The target is a thioredoxin-like fold domain-containing protein from Eubacteriales, possibly a single domain of it.

Target sequence: MEKIKKLILVFCVSLLIGCNQSNEAGLVYGDNNAEIEVVNYTSFQCPDCYELHNKLNSSLKKYIESGEIKFIEKPIDIIRFEFDDLIYKYMTDEQSKDFDFLTKIYETQNEWIVFNNQNDVIEFFSLGHNENKDNISDLKKITNEKQRLELEEVPTMYINGQKIANTITVEEFESKIEEILNAN

Starting minibinder sequence: MEELEFPGSYRFFNSGRTKLTPEEKAIIEIMKELRRATKDDPELQELMRFLWGELAQLLEDLAEEEAEEQ

A model of the two together, with the target as the first chain:
């Protein structure tokens, strides 16, 4: 009886650990075990979000590929930026794991925001034929995060839970990352 | 042209609305036409991106004012 109770407890803890690692809402890049987590609440169509991504993309890609950071992009639903939800909902699982595809969304912003209908955006990116159920579920979770954190703006970026200024330079961003790496 | 200083963020108000007004749609379509017309000029494209950010922010602020009048 006691051995069975211990086995059930270990099994339940193992399930909780696995669920927590698989439940991170948003587009996740890099090493899930990285000690540095960078989170960005964003809008794909927002000009200021483009400016931040364009500024940091090479640095983010470097730290993602080295496994030194876990980067999480979290789209916020903004009614005036009509294609944000469409792109996220129709991204395939492969596209959702591809940081170069995320950069393409921002880099080509001027091309796709002028389209008149959803099908042109879907074709432009070769998105999936059906909505991505995991991404739809994540949008609901991100909306709850927005409310809980009382977010008032995009982009809003955090390094290990500490909000950074959107005016941060690449040099300042990398210095913050390197300080954390060197402290450990 | 003087250097553009982007505000650094878009501030949003969650009104619970799910549809754009006809006025918002018309303004968005005008901005799309301007961006199409300036496609080949990088300085004008930068200006159009800046102006769209400012206009979207104005539309957000107006929607907030209307909700407060309710």
């Amino acid at each position: 009886m006691e051995k069975i109770k211990k086995l059930i407890l270990v099994f339940c803890v193992s399930l909780l650990i696995g669920c927590n690692q698989s439940n991170e809402a948003g587009l996740v890049y890099g090493d899930n075990n990285a000690e540095i987590e960078v989170v960005n609440y964003t809008s794909f169509q927002c000009p200021d979000c483009y400016e931040l991504h364009n500024k940091l993309n090479s640095s983010l890609k470097k730290y993602i590929e080295s496994g030194e950071i876990k980067f999480i992009e979290k789209p916020i639903d903004i009614i005036r930026f009509e294609f944000d939800d469409l792109i996220y909902k129709y991204m395939t699982d492969e596209q959702s794991k591809d940081f170069d595809f995320l950069t393409k969304i921002y880099e080509t912003q001027n091309e796709w925001i002028v389209f008149n209908n959803q099908n042109d955006v879907i074709e432009f990116f070769s998105l999936g034929h059906n909505e991505n159920k995991d991404n739809i579920s994540d949008l609901k979770k991100i909306t709850n995060e927005k409310q809980r954190l009382e977010l008032e703006e995009v982009p809003t970026m955090y390094i290990n839970g500490q909000k950074i200024a959107n005016t941060i330079t690449v040099e300042e961003f990398e210095s913050k990352i390197e300080e954390i790496l060197n402290a450990n | 042209m003087e250097e553009l200083e982007f505000p650094g963020s878009y501030r949003f108000f969650n009104s619970g609305r799910t549809k754009l007004t006809p006025e918002e749609k018309a303004i968005i379509e005008i901005m799309k036409e301007l961006r199409r017309a300036t496609k080949d000029d990088p300085e004008l494209q930068e200006l159009m991106r800046f102006l769209w950010g400012e206009l979207a922010q104005l539309l957000e602020d107006l929607a907030e004012e209307e909700a407060e009048e309710q």

Every structure here is computed, and every effect comes from comparing predicted interfaces rather than from measurement.

## Candidate 1: E60V

E60, in the binder's second helix, packs against the target's R80 and forms a salt bridge with it. Does E60V make the binder less sticky? Yes, far less, the prediction says. The model no longer places the binder with confidence, plausibly because valine has no charge to pair with arginine. The starting design remains the running best.

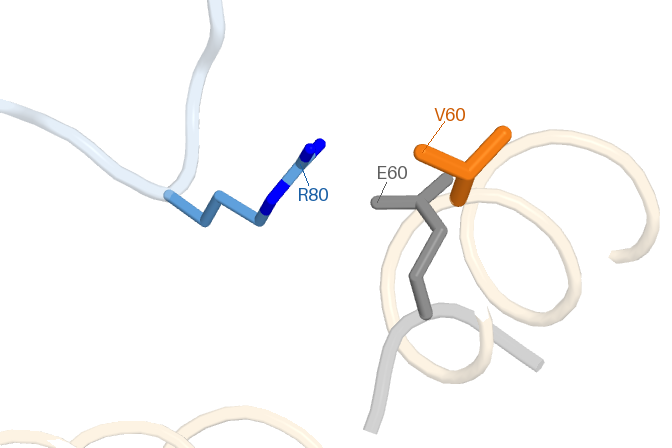
E60V beside R80, with the old side chain in gray, the new one in orange and the target's residues in blue. Dashes in these pictures mark polar contacts in a single prediction; only those that persist from model to model count as bonds in the text.

## Candidate 2: E60R

Now the same glutamate, partner to the target's R80, becomes arginine. Would E60R bind more weakly than the running best, or more strongly? Much more weakly, by prediction. No reliable pose emerges, and two facing positive charges would be expected to repel.

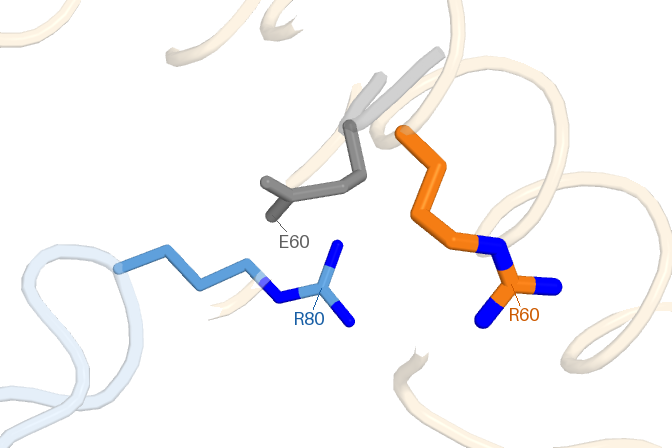
E60R with the target's R80.

## Candidate 3: S9A

S9, in the binder's opening loop, rests against the target's E153 and hydrogen-bonds to it. Does S9A damage the interface? Yes, predicted binding suffers badly, and the binder's placement becomes uncertain. Alanine is serine without its hydroxyl, which suggests that this hydrogen bond matters.

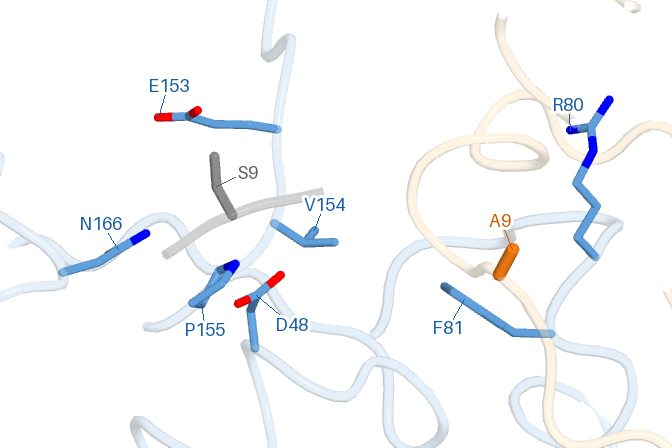
S9A laid onto the earlier design's pose, near target residues including E153 and V154.

## Candidate 4: K32Y and R49Y

K32, in the first helix, makes a salt bridge to the target's E82, packs on V114 and hydrogen-bonds to the F115 backbone. R49, in the second, lies against the target's P47 and Y50 and pairs with E51. Should we keep K32Y with R49Y, cut them, or be indifferent? Cut; predicted binding falls steeply, with no trustworthy pose. Tyrosine can replace neither salt bridge, though we cannot divide the blame.

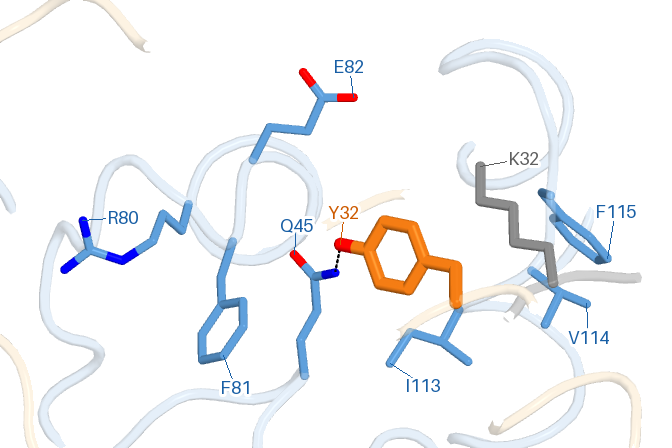
K32Y with target residues including E82, V114 and F115.

## Candidate 5: G8R and K32S

The backbone of loop residue G8 hydrogen-bonds to the target's D48 and N166, while K32 reaches its E82, V114 and F115. With G8R and K32S, does the binder lose stickiness? Yes, a great deal in the model, which cannot settle on a pose. Arginine may crowd the loop, serine may be too short and uncharged, or both.

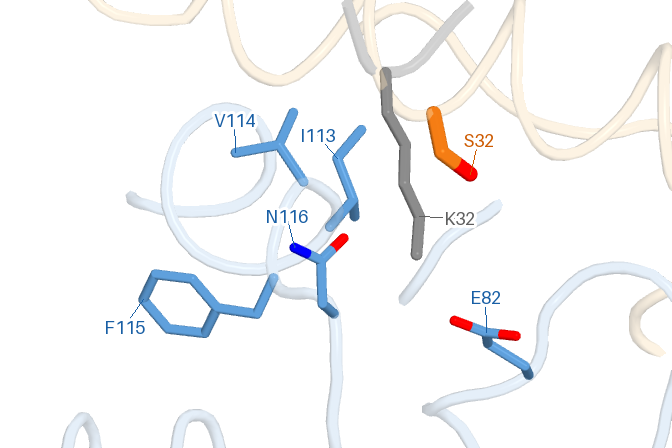
K32S laid onto the earlier design's pose, near target residues including E82, V114 and F115.

## Candidate 6: I28R

I28, in the first helix, only grazes the target's R80. Would I28R weaken binding or strengthen it? Strengthen it, the model predicts. The new arginine packs against the target's E82 and forms a salt bridge, probably helping by giving that acid a second positive partner beside the binder's K32. The binder's R49 also gains a hydrogen bond to the target's P47 backbone. This becomes the running best.

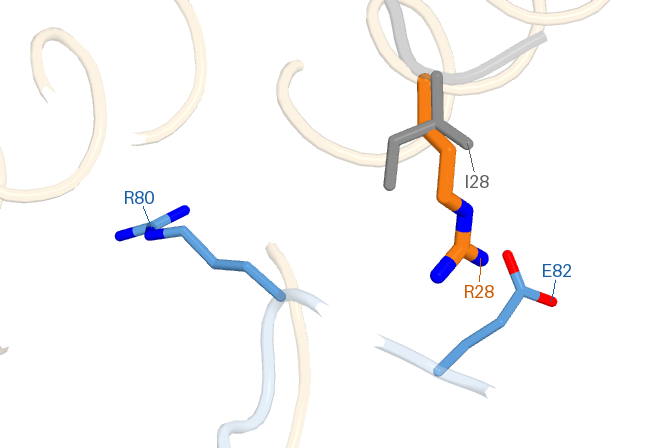
I28R with the target's R80 and E82.

## Candidate 7: S9I

Return to S9 and its hydrogen bond with the target's E153. Can you tell whether S9I harms the interface? It does, severely, in the prediction. Isoleucine still packs on E153, but the hydrogen bond is gone, and the binder's P7 loses touch with the target's D48. As with alanine, the missing hydroxyl is the likely cause.

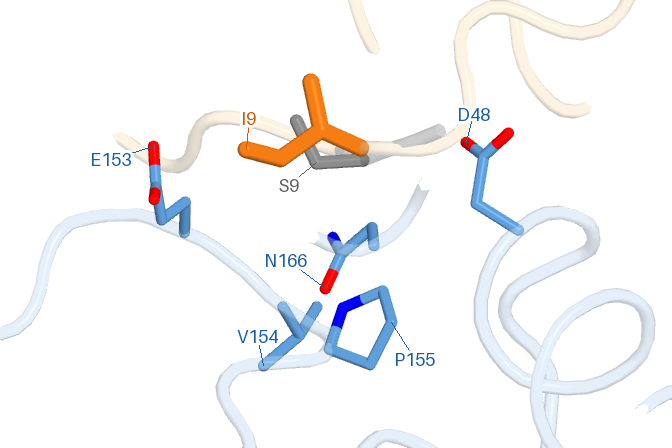
S9I with target residues including D48 and E153.

## Candidate 8: K32G

Here K32, which holds the target's E82, V114 and F115, changes alone. What is your call on K32G: keep, cut or indifferent? Cut; computed binding is far worse. Glycine makes no lasting contact, and the binder's R36 loses its hydrogen bond to the target's V114 backbone. Lysine's reach and charge seem important, although glycine may also loosen the helix.

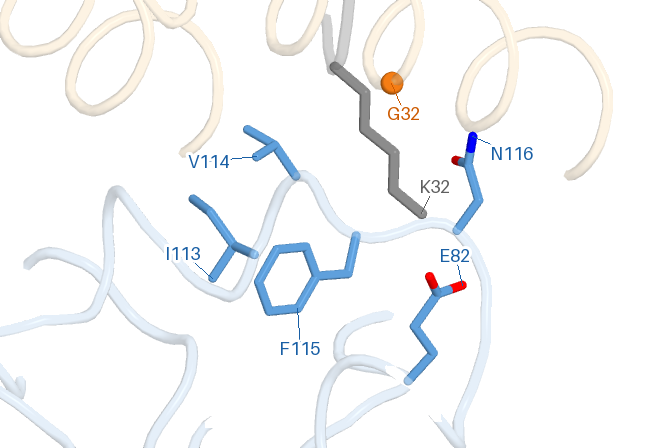
K32G with target residues including E82, V114 and F115.

## Candidate 9: K19E

K19, in the loop before the first helix, just brushes the target's I79. Does K19E leave the binder less sticky? No, it is predicted to be stickier. Glutamate also only brushes I79. Elsewhere, the binder's W52 gains packing on the target's P47, while the binder's E29 moves close to the like-charged target E82. These contacts do not clearly explain the gain. K19E joins I28R in the running best.

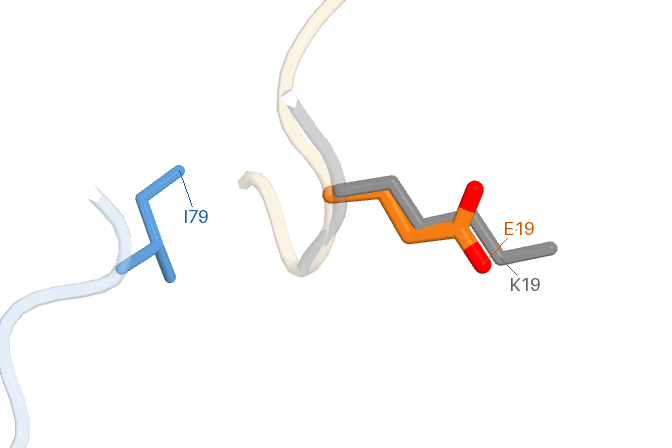
K19E with the target's I79.

## Candidate 10: F12A and W52F

Loop residue F12 nestles among the target's I78, K146, L151, E152 and E153, with backbone hydrogen bonding to E152. W52, in the second helix, touches the target's P47, F81 and I113. Would F12A with W52F bind more weakly or more strongly? Far more weakly, by prediction, and without a dependable pose. Both substitutions shrink a hydrophobic side chain, so either could leave a gap.

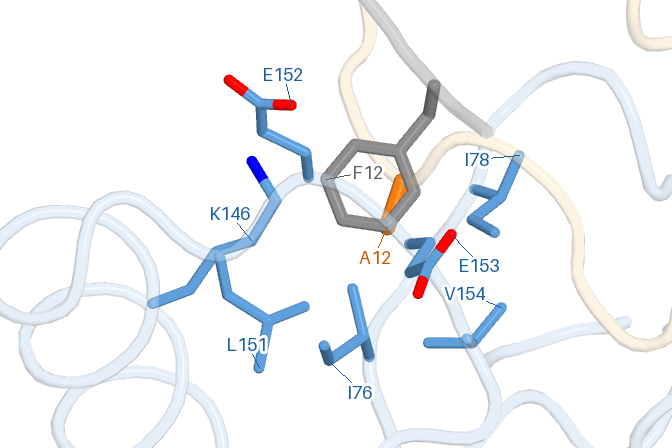
F12A with target residues including I78, K146, L151 and E152.

## Candidate 11: E46R

E46, in the second helix, sits near a like charge, the target's E51. Does E46R damage the interface? No, predicted binding holds about level. Arginine hardly touches E51, so the reversal apparently removes a repulsion without earning a salt bridge. The running best is unchanged.

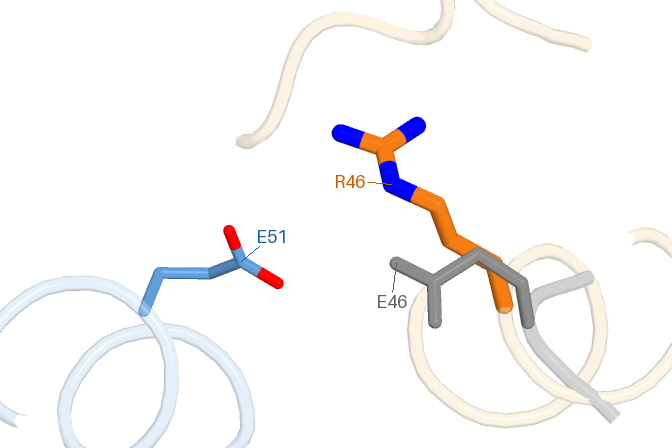
E46R with the target's E51.

## Candidate 12: R49K and E60Y

In the running best, R49 packs on the target's P47 and Y50, and E60 pairs with its R80. Do we keep R49K with E60Y, cut them, or shrug? Cut; modelled binding drops sharply and the pose is unresolved. Losing the acid at position 60 could suffice, given the earlier candidates, so we learn little about lysine at 49.

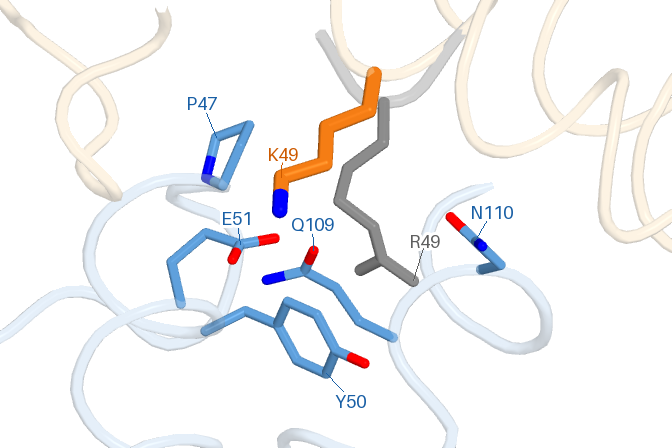
R49K laid onto the earlier design's pose, near target residues including P47, Y50 and E51.

## Candidate 13: R28I and R35M

R28 pairs with the target's E82. R35, further along the first helix, hydrogen-bonds to the target's N110 and packs on I113 and V114. Do R28I and R35M make the binder less sticky? No, it is about equally sticky in the model. Isoleucine gives up the salt bridge, while methionine packs on N110 and V114. Since arginine at 28 helped earlier, methionine may be offsetting its loss. Neither substitution is carried forward here.

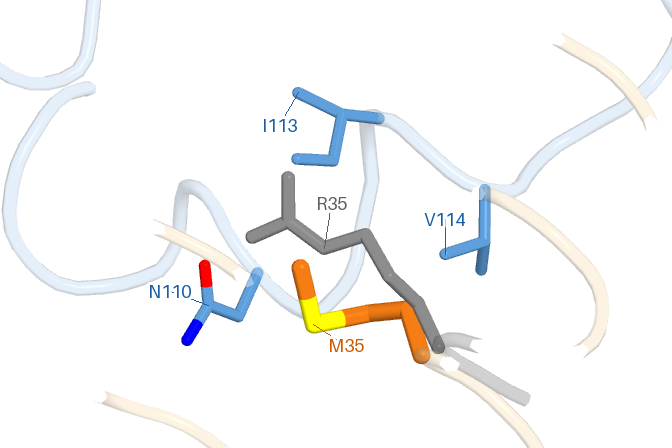
R35M with the target's N110, I113 and V114.

## Candidate 14: R11E and R17I

In the opening loop, R11 lightly touches the target's E152 and E153, while R17 packs on its I79 near the like-charged R80. Would R11E with R17I bind more weakly or more strongly? Much more weakly, the model predicts. The new glutamate sits close to E153, and the isoleucine only skims I79 and R80. The binder's Y10 also loses a hydrogen bond to the target's R80. Repulsion, lost packing or both may be responsible.

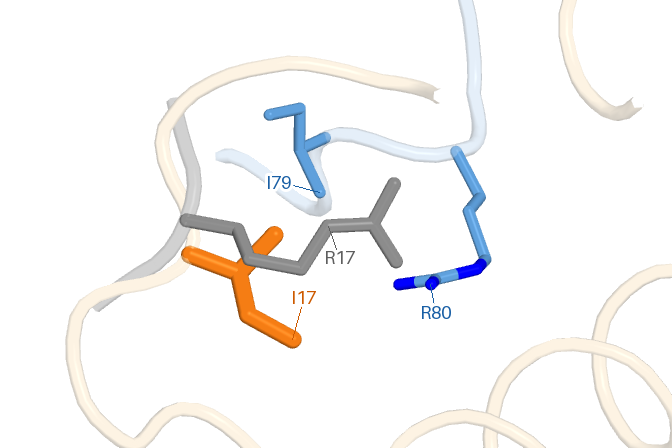
R17I with the target's I79 and R80.

## Candidate 15: L59W

L59, in the second helix, hydrogen-bonds through its backbone to the target's R80. Does L59W hurt the interface? Yes, predicted binding suffers greatly. Tryptophan packs on R80, but the backbone bond disappears, as do hydrogen bonds from the binder's Y10 and N14 to the target's R80 and K146. The bulky ring probably disturbs the fit around R80.

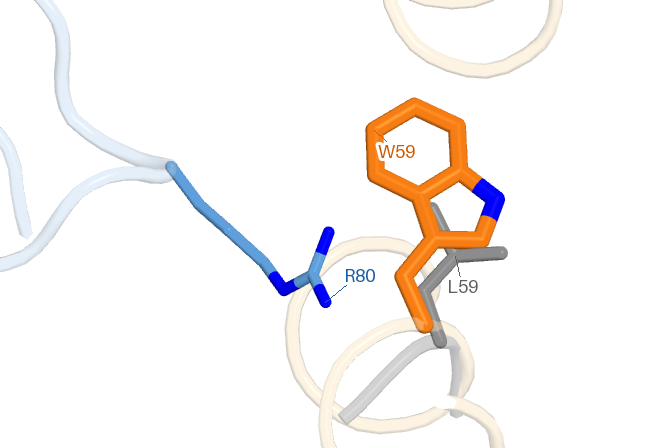
L59W with the target's R80.

## Candidate 16: E60N

Asparagine offers a polar but neutral replacement for E60, the salt-bridge partner of the target's R80. Is E60N one to keep, to cut, or neither? Cut; computed binding is much poorer. Asparagine scarcely reaches R80, and the binder's F6 and P7 lose their packing on the target, despite new contacts elsewhere. Every replacement tried here removes the negative charge, which appears to be what this position needs.

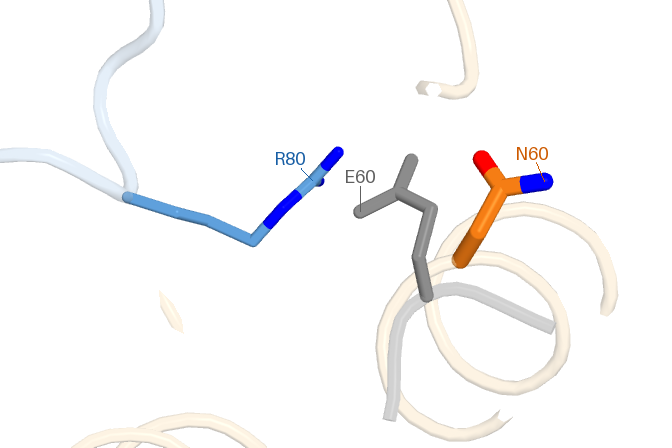
E60N with the target's R80.

## Candidate 17: R35M and E65A

R35 still contacts the target's N110, I113 and V114, while E65, late in the second helix, has no consistent target contact. With R35M and E65A, and R28 left in place, is the binder less sticky? No, the prediction makes it stickier. Methionine packs on N110 and V114, and alanine stays clear of the target. The binder's E29 also no longer sits near the target's E82. Methionine may suit this partly hydrophobic patch, but neither substitution is tested alone. Both enter the running best.

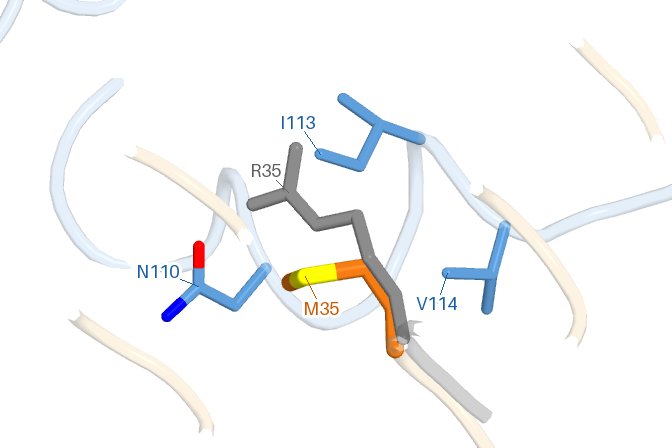
R35M with the target's N110, I113 and V114.

## What the predictions favor

The best design overall carries K19E, I28R, R35M and E65A. Its modelled interface is confident, and its predicted binding is far better than the starting design's.

Final sequence: MEELEFPGSYRFFNSGRTELTPEEKAIREIMKELMRATKDDPELQELMRFLWGELAQLLEDLAEAEAEEQ

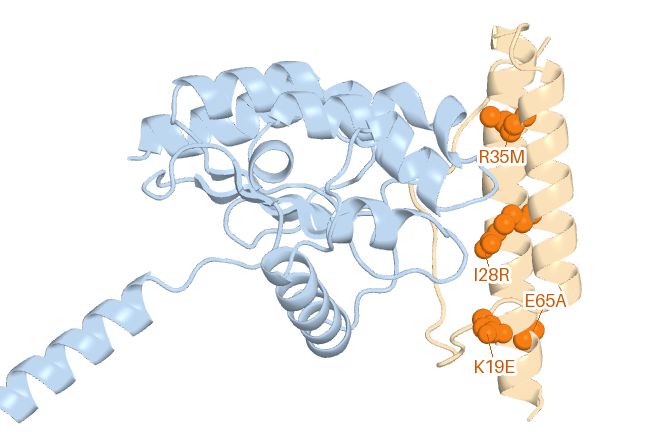
The final complex, with the target in pale blue, the binder in pale orange and side chains that differ from the start as orange spheres.

The predictions favor matching the target's charges. Its R80 wants an acid at binder position 60, alongside the binder's E24 and the backbone of L59. Its E82 wants long, positive side chains at binder positions 28 and 32.

In the binder's loop, the models favor serine at 9 for the target's E153. The binder's G8, Y10 and F12 supply backbone hydrogen bonds, and the two rings cover hydrophobic target residues including I78, F81 and L151. The binder's R49 and W52 add helix contacts, though substitutions at 8, 12, 49 and 52 are only tested in pairs, and Y10 is never changed. Methionine fits at 35, and glutamate at 19 is favored for unclear reasons.

The predictions argue against removing the charge at binder position 60, the lysine at 32 or the hydroxyl at 9, against tryptophan at 59, and against combining R11E with R17I.